User: The target is a CheC domain protein from Leptospiraceae.

Target sequence: MKAEYVNPFLQAASLVFNQLLQVDLIRGKTVVKNSLAPGQEIAIYIDVTGPVNGRVIYSMTSDGARKIFEKLGGTPESFDQEYRDVLGEIANMITGNALNIFLSRNEFLDVSVPVVVDTRTTPFPAKNDTTLGLNMYSPLGMIDINISLREAA

Starting nanobody sequence: QVQLVESGGGLVQAGGSLRLSCAASGRTFSYFTMGWFRQAPGKEREFVAAIRARDGETYYADSVKGRFTISRDNAKNTVYLQMNSLKPEDTAVYYCAAVLGERPIRSVDDAFYWGQGTQVTVSS

The predicted pose of the binder on its target:
Amino acid sequence: MKAEYVNPFLQAASLVFNQLLQVDLIRGKTVVKNSLAPGQEIAIYIDVTGPVNGRVIYSMTSDGARKIFEKLGGTPESFDQEYRDVLGEIANMITGNALNIFLSRNEFLDVSVPVVVDTRTTPFPAKNDTTLGLNMYSPLGMIDINISLREAA
Amino acid sequence: QVQLVESGGGLVQAGGSLRLSCAASGRTFSYFTMGWFRQAPGKEREFVAAIRARDGETYYADSVKGRFTISRDNAKNTVYLQMNSLKPEDTAVYYCAAVLGERPIRSVDDAFYWGQGTQVTVSS
């Protein structure tokens, strides 16, 4: 189950970065660990419910977040007010594309509104869950994706 | 996720006018490049017009230049297509399309989000 999410999430992240940001993502390390937590300063989490349940966390440096925001048409002056919604939409797109391959006809996944946390100023609600960690690199910085998803009992 | 809902389609005589609307959900509308595509029976979906995120630059397929005008109202999360001097060959289902960021929409593969479409029929 958890290894099944490696390729869908790598493919979805690559698609989104290539299509929207015109950059290629290069695959880094993939690890299994017992902590569901962000690896970098700016974290975005999405909760998933339905035939699959759990959480996905995307994280990047503050500098990476600014680069992505500006690549999408944001200005330095509007970053503090607007980056959360814009980067949250990136996370939505990756999660939706990655999970589409697990949907059969007449199955639905509910995904939460993305929650953006600046971990430099706000504690992140980490969990002790079996987690698949994916690192991917671009000229805009590294994105790490931490996935804890389980089939519904 | 962004949802797109088209309206304003219908039956109109050649030479007439029609205005299509596409309402978008979400709080990031101004960051989306928006476009219109159309699909006639038995044909592939083709580009009609687009309006870029942020700066609002517009561009059109050659077949509609001078007749169609795309515009947007970011306060209402809505994009419009004003269609003037309609011809029978403009008959199609018209689809609203969207992509996050400032890159152009010029082909079907450029868009991430689609509406369900609205029928436009131009009679002789």
């Amino acid at each position: 189950m958890k290894a099944e999410y490696v390729n869908p999430f790598l493919q979805a992240a690559s698609l989104v970065f290539n299509q929207l940001l015109q950059v290629d993502l290069i695959r880094g390390k993939t690890v299994v660990k017992n902590s569901l937590a962000p690896g970098q300063e700016i974290a975005i989490y999405i909760d998933v419910t339905g035939p699959v349940n759990g959480r996905v966390i995307y994280s990047m440096t503050s500098d990476g977040a600014r680069k992505i925001f500006e690549k999408l048409g944001g200005t330095p002056e509007s970053f503090d007010q607007e980056y959360r919604d814009v980067l949250g939409e990136i996370a939505n797109m990756i999660t939706g594309n990655a999970l589409n391959i697990f949907l059969s006809r007449n199955e639905f996944l509910d995904v939460s509104v993305p929650v953006v946390v600046d971990t430099r100023t706000t504690p992140f609600p980490a969990k002790n869950d079996t987690t698949l960690g994916l690192n991917m690199y671009s000229p805009l910085g590294m994105i790490d994706i931490n996935i804890s998803l389980r089939e519904a009992a | 996720q962004v949802q797109l809902v088209e309206s304003g389609g219908g039956l109109v005589q050649a030479g007439g006018s029609l205005r299509l609307s596409c309402a978008a959900s979400g709080r990031t509308f101004s960051y989306f490049t928006m476009g219109w595509f159309r699909q006639a029976p038995g044909k592939e979906r083709e580009f009609v017009a687009a309006i870029r995120a942020r700066d609002g630059e517009t561009y059109y397929a050659d077949s509609v230049k001078g007749r169609f005008t795309i515009s947007r109202d970011n306060a209402k999360n809505t994009v419009y297509l004003q269609m003037n001097s309609l011809k029978p060959e403009d008959t199609a289902v018209y689809y609203c399309a969207a992509v996050l960021g400032e890159r152009p929409i010029r082909s079907v593969d450029d868009a991430f989000y689609w509406g369900q479409g609205t029928q436009v029929t131009v009679s002789s």

Reply: Every structure and outcome discussed here is a computed prediction, with no binding measurements behind it.

User: Numbering sequentially along each chain, does the nanobody mutation p.Glu102Tyr gain or lose affinity relative to the starting design?

Reply: It is predicted to lose affinity, so the starting sequence remains the working design. In the binder's CDR3 loop, both glutamate and tyrosine rest against target Gly73. Elsewhere, binder Tyr113 gains packing against target Glu89, while binder Phe32 loses contact with target Met93. That exchange may be unfavorable, but the contacts give no clear explanation.

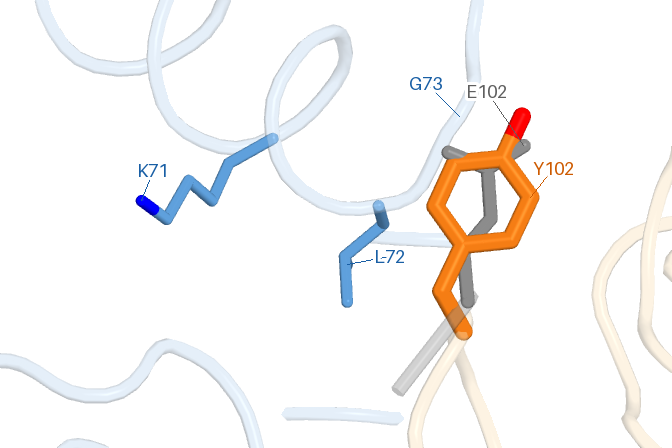
The p.Glu102Tyr site, with the old side chain in gray, the new one in orange, and target Lys71, Leu72 and Gly73 in blue. Dashes in these pictures mark polar contacts in a single prediction; the text follows the consensus of the predictions, so the two can differ.

User: Predict the consequence of p.Tyr31Leu for target engagement.

Reply: Much weaker engagement is expected. Binder Tyr31, in CDR1, nestles against target Phe69, Gly74, Glu82 and Val86 and hydrogen-bonds to Glu82. Leucine, shorter and without a hydroxyl, only grazes target Glu82, Asp85 and Val86. Binder Thr28, Arg54 and Leu100 also lose interactions, suggesting that the tyrosine helps seat the surrounding loops.

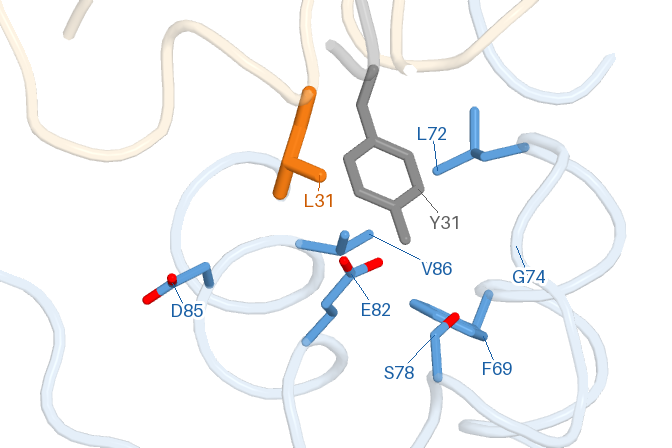
The p.Tyr31Leu site, with target residues including Phe69, Glu82, Asp85 and Val86.

User: Is the p.Phe32Asn candidate better, worse or the same as the working design for binding?

Reply: Far worse, according to the prediction. The CDR1 phenylalanine lies against target Glu89 and Met93, whereas the asparagine candidate cannot be placed reliably on the target. A small polar amide is probably a poor substitute for a ring covering methionine.

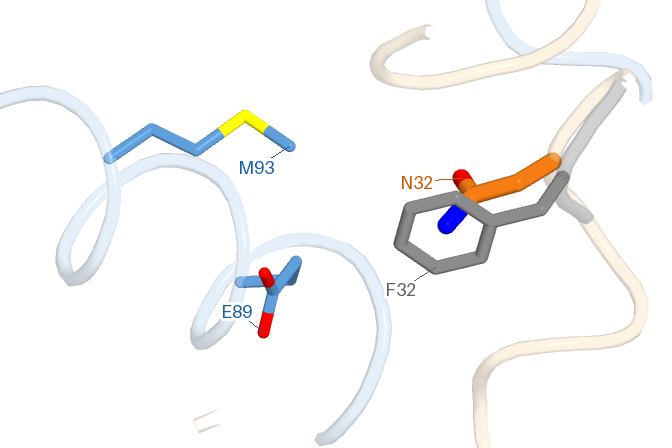
The p.Phe32Asn candidate overlaid on the earlier pose, beside target Glu89 and Met93.

User: Does p.Glu102Leu make this a better binder?

Reply: Yes, it is predicted to, and this candidate becomes the working design. Leucine sits against target Gly73 just as glutamate does, so the contacts alone don't explain the gain. Since tyrosine fares worse here, removing the charge is apparently not enough. A moderately sized aliphatic side chain may fit this target loop better than either.

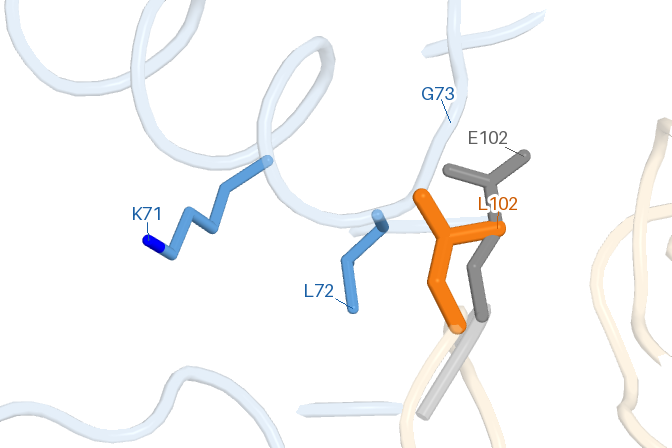
The p.Glu102Leu site with target Lys71, Leu72 and Gly73.

User: Does p.Tyr31Ser gain or lose affinity relative to the working design?

Reply: It loses a great deal of predicted affinity. In the working design, binder Tyr31 touches target Gly73 as well as its earlier partners, but with serine no dependable binding arrangement emerges. Serine keeps a hydroxyl, yet presumably lacks the reach to bond with target Glu82 and the bulk to cover Phe69 and Val86.

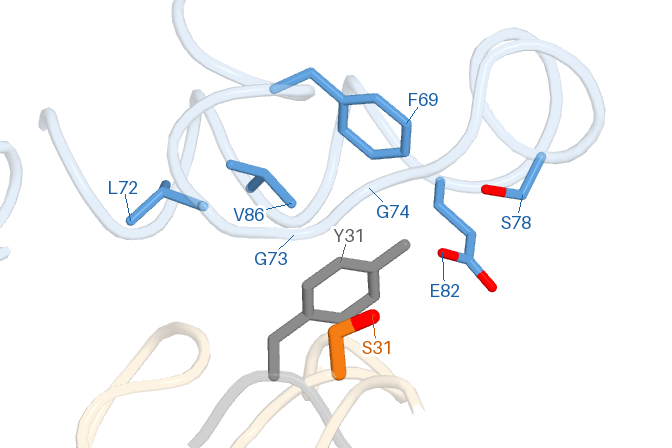
The p.Tyr31Ser site, with target residues including Phe69, Gly73, Glu82 and Val86.

User: What does p.Tyr113Arg do to target engagement?

Reply: It is expected to weaken engagement sharply. Binder Tyr113, in CDR3, hydrogen-bonds to target Glu89 and leans on Met93. Arginine could in principle pair with that glutamate, but the modelled complex is too uncertain to show any contacts. A complementary charge seems not to replace a ring that both packs and positions a hydrogen bond.

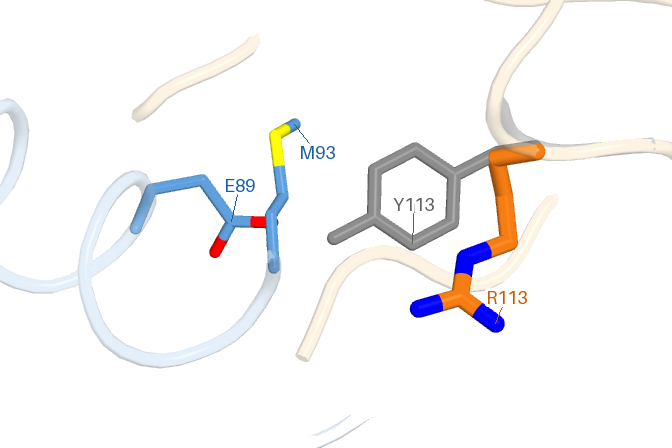
The p.Tyr113Arg candidate overlaid on the earlier pose, beside target Glu89 and Met93.

User: For binding, is p.Phe32Val better, worse or the same?

Reply: It is predicted to be far worse. Valine removes the ring that meets target Glu89 and Met93, and the binder's placement becomes uncertain. With both asparagine and valine faring badly, this position appears to need phenylalanine's size or flat shape, beyond simple hydrophobicity.

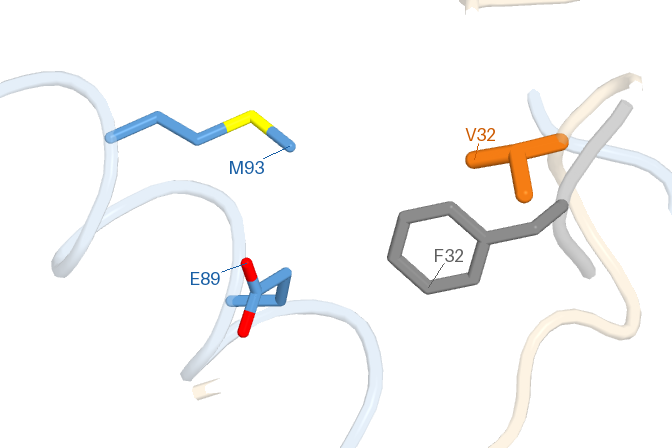
The p.Phe32Val candidate superimposed on the earlier pose, with target Glu89 and Met93.

User: Does p.Gly101Val improve the binder?

Reply: No, predicted binding is much worse. Binder Gly101, in CDR3, only brushes target Leu72, and the valine candidate has no trustworthy docked structure. Glycine permits tight turns and close approaches that branched valine resists, so its value may lie in shaping the loop.

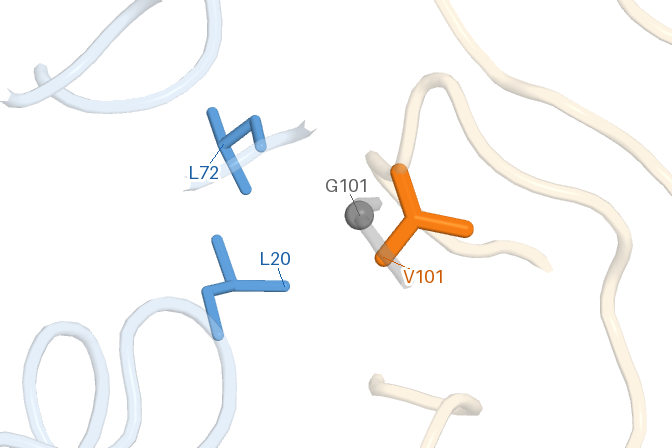
The p.Gly101Val site with target Leu20 and Leu72.

User: Is affinity gained or lost with p.Val99Ile?

Reply: Predicted affinity rises, so the working design now carries p.Val99Ile/p.Glu102Leu. Valine at this CDR3 position scarcely reaches target Leu20, while isoleucine settles against both Gln19 and Leu20. Binder Asp109 also gains a backbone hydrogen bond with target Gln19. The extra carbon probably fills a small gap beside the target helix while preserving valine's branching.

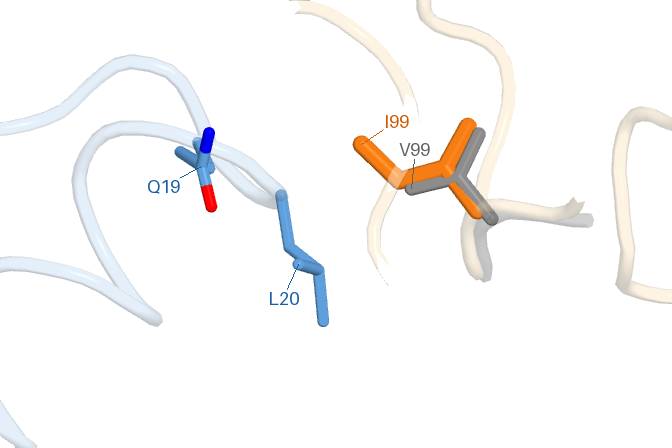
The p.Val99Ile site with target Gln19 and Leu20.

User: Predict how p.Arg103Lys affects engagement.

Reply: Essentially no change is expected, and the working design keeps arginine. Binder Arg103, in CDR3, hydrogen-bonds to the backbone of target Gln19, whereas lysine rests against target Gln22. Both are long and positively charged, so either the contacts are comparable in value or neither contributes much.

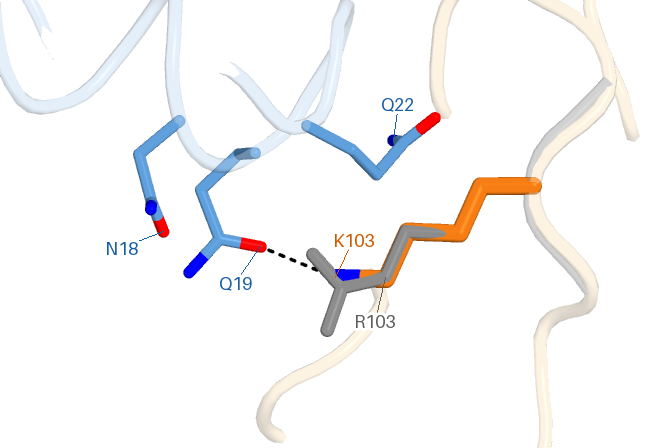
The p.Arg103Lys site with target Asn18, Gln19 and Gln22.

User: Does p.Ser30Arg bind better, worse or the same as the working design?

Reply: Worse, as modelled. Binder Ser30, in CDR1, has no consistent contact with the target, and arginine adds a salt bridge to target Glu82. That contact doesn't explain the decline. An exposed ion pair may fail to repay the cost of shedding water and immobilizing a long side chain, particularly when the glutamate already has a partner in binder Tyr31.

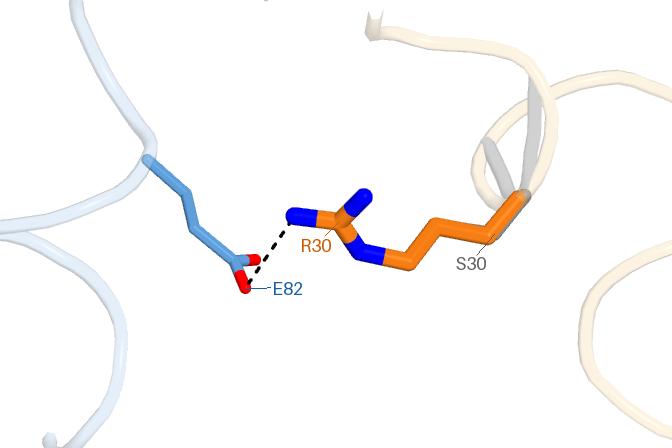
The p.Ser30Arg site with target Glu82.

User: Does p.Leu100Tyr make a better binder?

Reply: No, the prediction is a far worse one. Binder Leu100, in CDR3, sits among target Leu20, Leu72, Glu89 and Met93. Tyrosine keeps these partners and adds Val86 and Ile90, while binder Arg54 gains a salt bridge to target Glu82. However, binder Asp109 loses its backbone hydrogen bond with target Gln19, and binder Phe112 leaves target Val16. The larger, more polar side chain may crowd this mostly hydrophobic patch and displace the rest of CDR3.

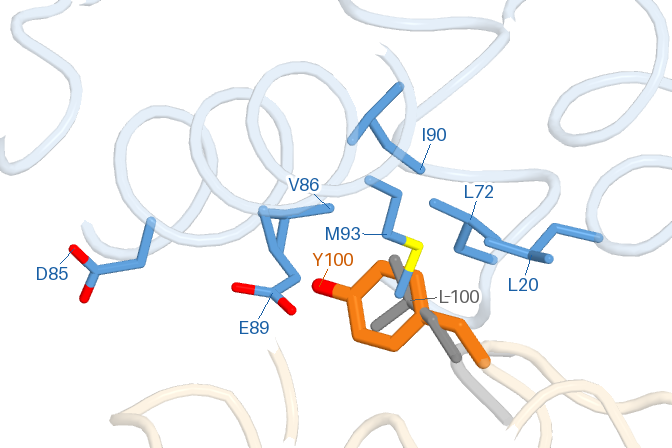
The p.Leu100Tyr site, with target residues including Leu20, Leu72, Val86, Ile90 and Met93.

User: Does the p.Arg54Ile candidate lose or gain affinity?

Reply: It is computed to lose affinity. Binder Arg54, in CDR2, lies against target Gly73 and hydrogen-bonds to its backbone. Isoleucine's side chain cannot make that bond and only skims the glycine. Binder Tyr31 also loses target Gly73, and binder Phe32 loses target Met93, so the arginine may help steady CDR1 on the target.

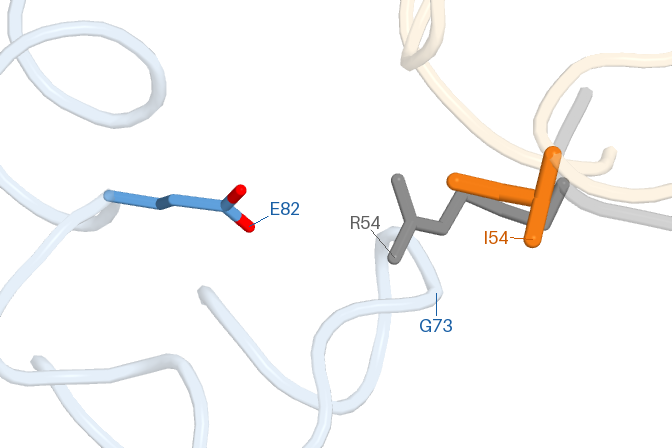
The p.Arg54Ile site with target Gly73 and Glu82.

User: What is the consequence of p.Tyr113Trp for engagement?

Reply: Weaker engagement is predicted. Tryptophan preserves the contact with target Met93 but gives up the hydrogen bond to Glu89. Binder Leu102 picks up target Leu72, while binder Phe32 loses target Met93. The setback is milder than with arginine, suggesting that an aromatic ring does part of the job and that tyrosine's size and hydroxyl complete the fit.

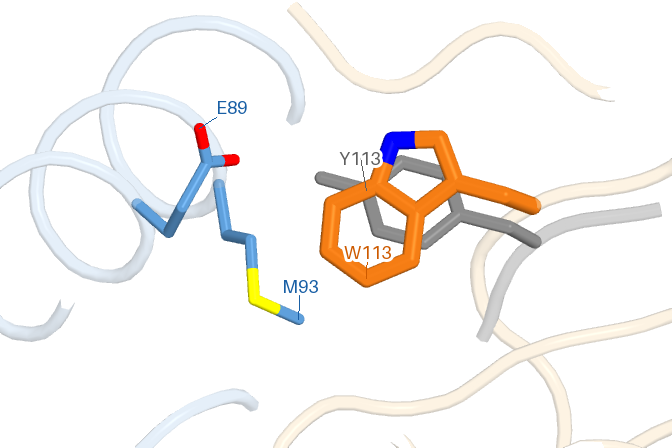
The p.Tyr113Trp site with target Glu89 and Met93.

User: Is binding better, worse or the same with p.Phe112Leu?

Reply: Predicted binding is worse. Binder Phe112, in CDR3, spans target Val16, Gln19, Leu20 and Met93. Leucine makes only glancing contact with the last three and misses Val16. Although still hydrophobic, it seems too small to bridge these helical residues.

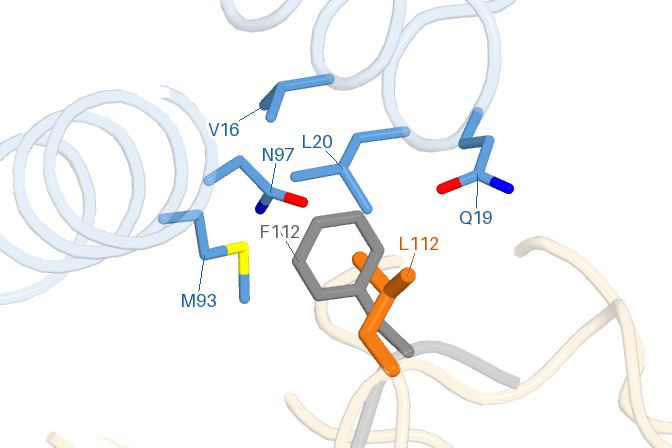
The p.Phe112Leu site with target Val16, Gln19, Leu20, Met93 and Asn97.

User: Does p.Arg27Tyr make the nanobody a better binder?

Reply: No, it is modelled as a much worse one. Binder Arg27, in CDR1, lies against target Asp85 and forms a salt bridge with it, while neutral tyrosine merely brushes target Glu89. Binder Thr28 loses target Asp85 and Val86, and binder Asp109 loses its backbone bond with target Gln19. A new salt bridge from binder Arg54 to target Glu82 does not compensate. The original charge pair probably helps orient the whole binder.

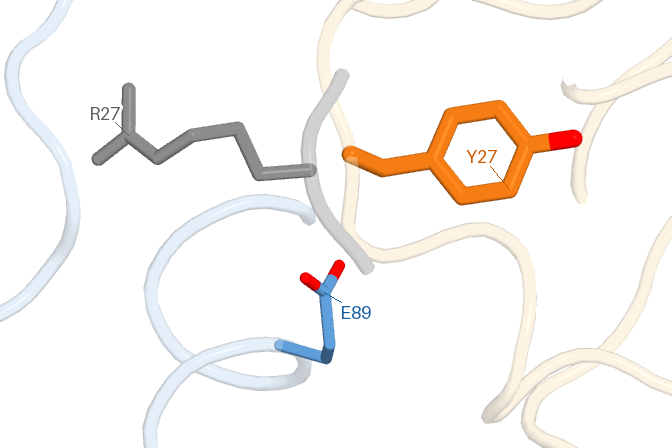
The p.Arg27Tyr site, with the old binder overlaid on the new pose beside target Glu89.

User: Which design is best overall?

Reply: The working design carrying p.Val99Ile/p.Glu102Leu is best. It is predicted to bind far better than the starting nanobody, with moderate confidence in the modelled interface.

Final sequence: QVQLVESGGGLVQAGGSLRLSCAASGRTFSYFTMGWFRQAPGKEREFVAAIRARDGETYYADSVKGRFTISRDNAKNTVYLQMNSLKPEDTAVYYCAAILGLRPIRSVDDAFYWGQGTQVTVSS

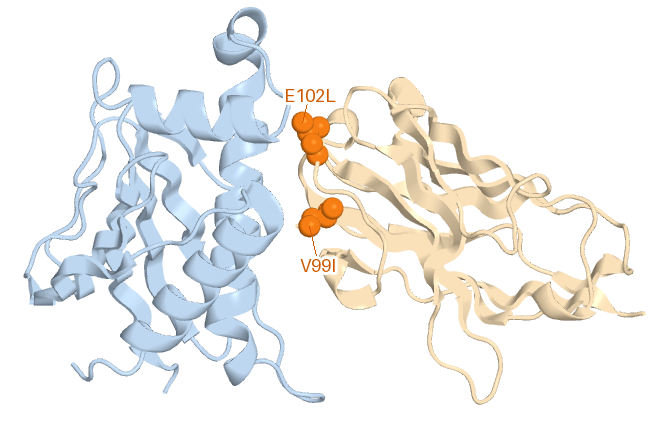
The whole final complex, with the target in pale blue, the binder in pale orange, and binder Ile99 and Leu102 as orange spheres.

User: What does this target want from a binder?

Reply: The predictions favor closely fitted hydrophobic side chains over the target patch around Leu20, Leu72 and Met93. On the binder, that means leucine at 100, isoleucine at 99 and phenylalanine rings at 32 and 112, with leucine at 102 beside target Gly73.

Around that patch, they favor precisely placed polar groups. Binder Arg27 pairs with target Asp85, and binder Tyr31 and Tyr113 combine ring packing with hydrogen bonds to target Glu82 and Glu89, respectively. Binder Arg54 bonds to the backbone of target Gly73, while binder position 103 accepts arginine or lysine.

On the binder, the predictions argue against shrinking the aromatics at 31, 32 and 112, putting tyrosine at 100 or 102, adding bulk at Gly101, or giving up the polar bonds at 27, 54 and 113. Extra contacts are no guarantee either: arginine at 30 and tyrosine at 100 both add some, yet lower predicted binding.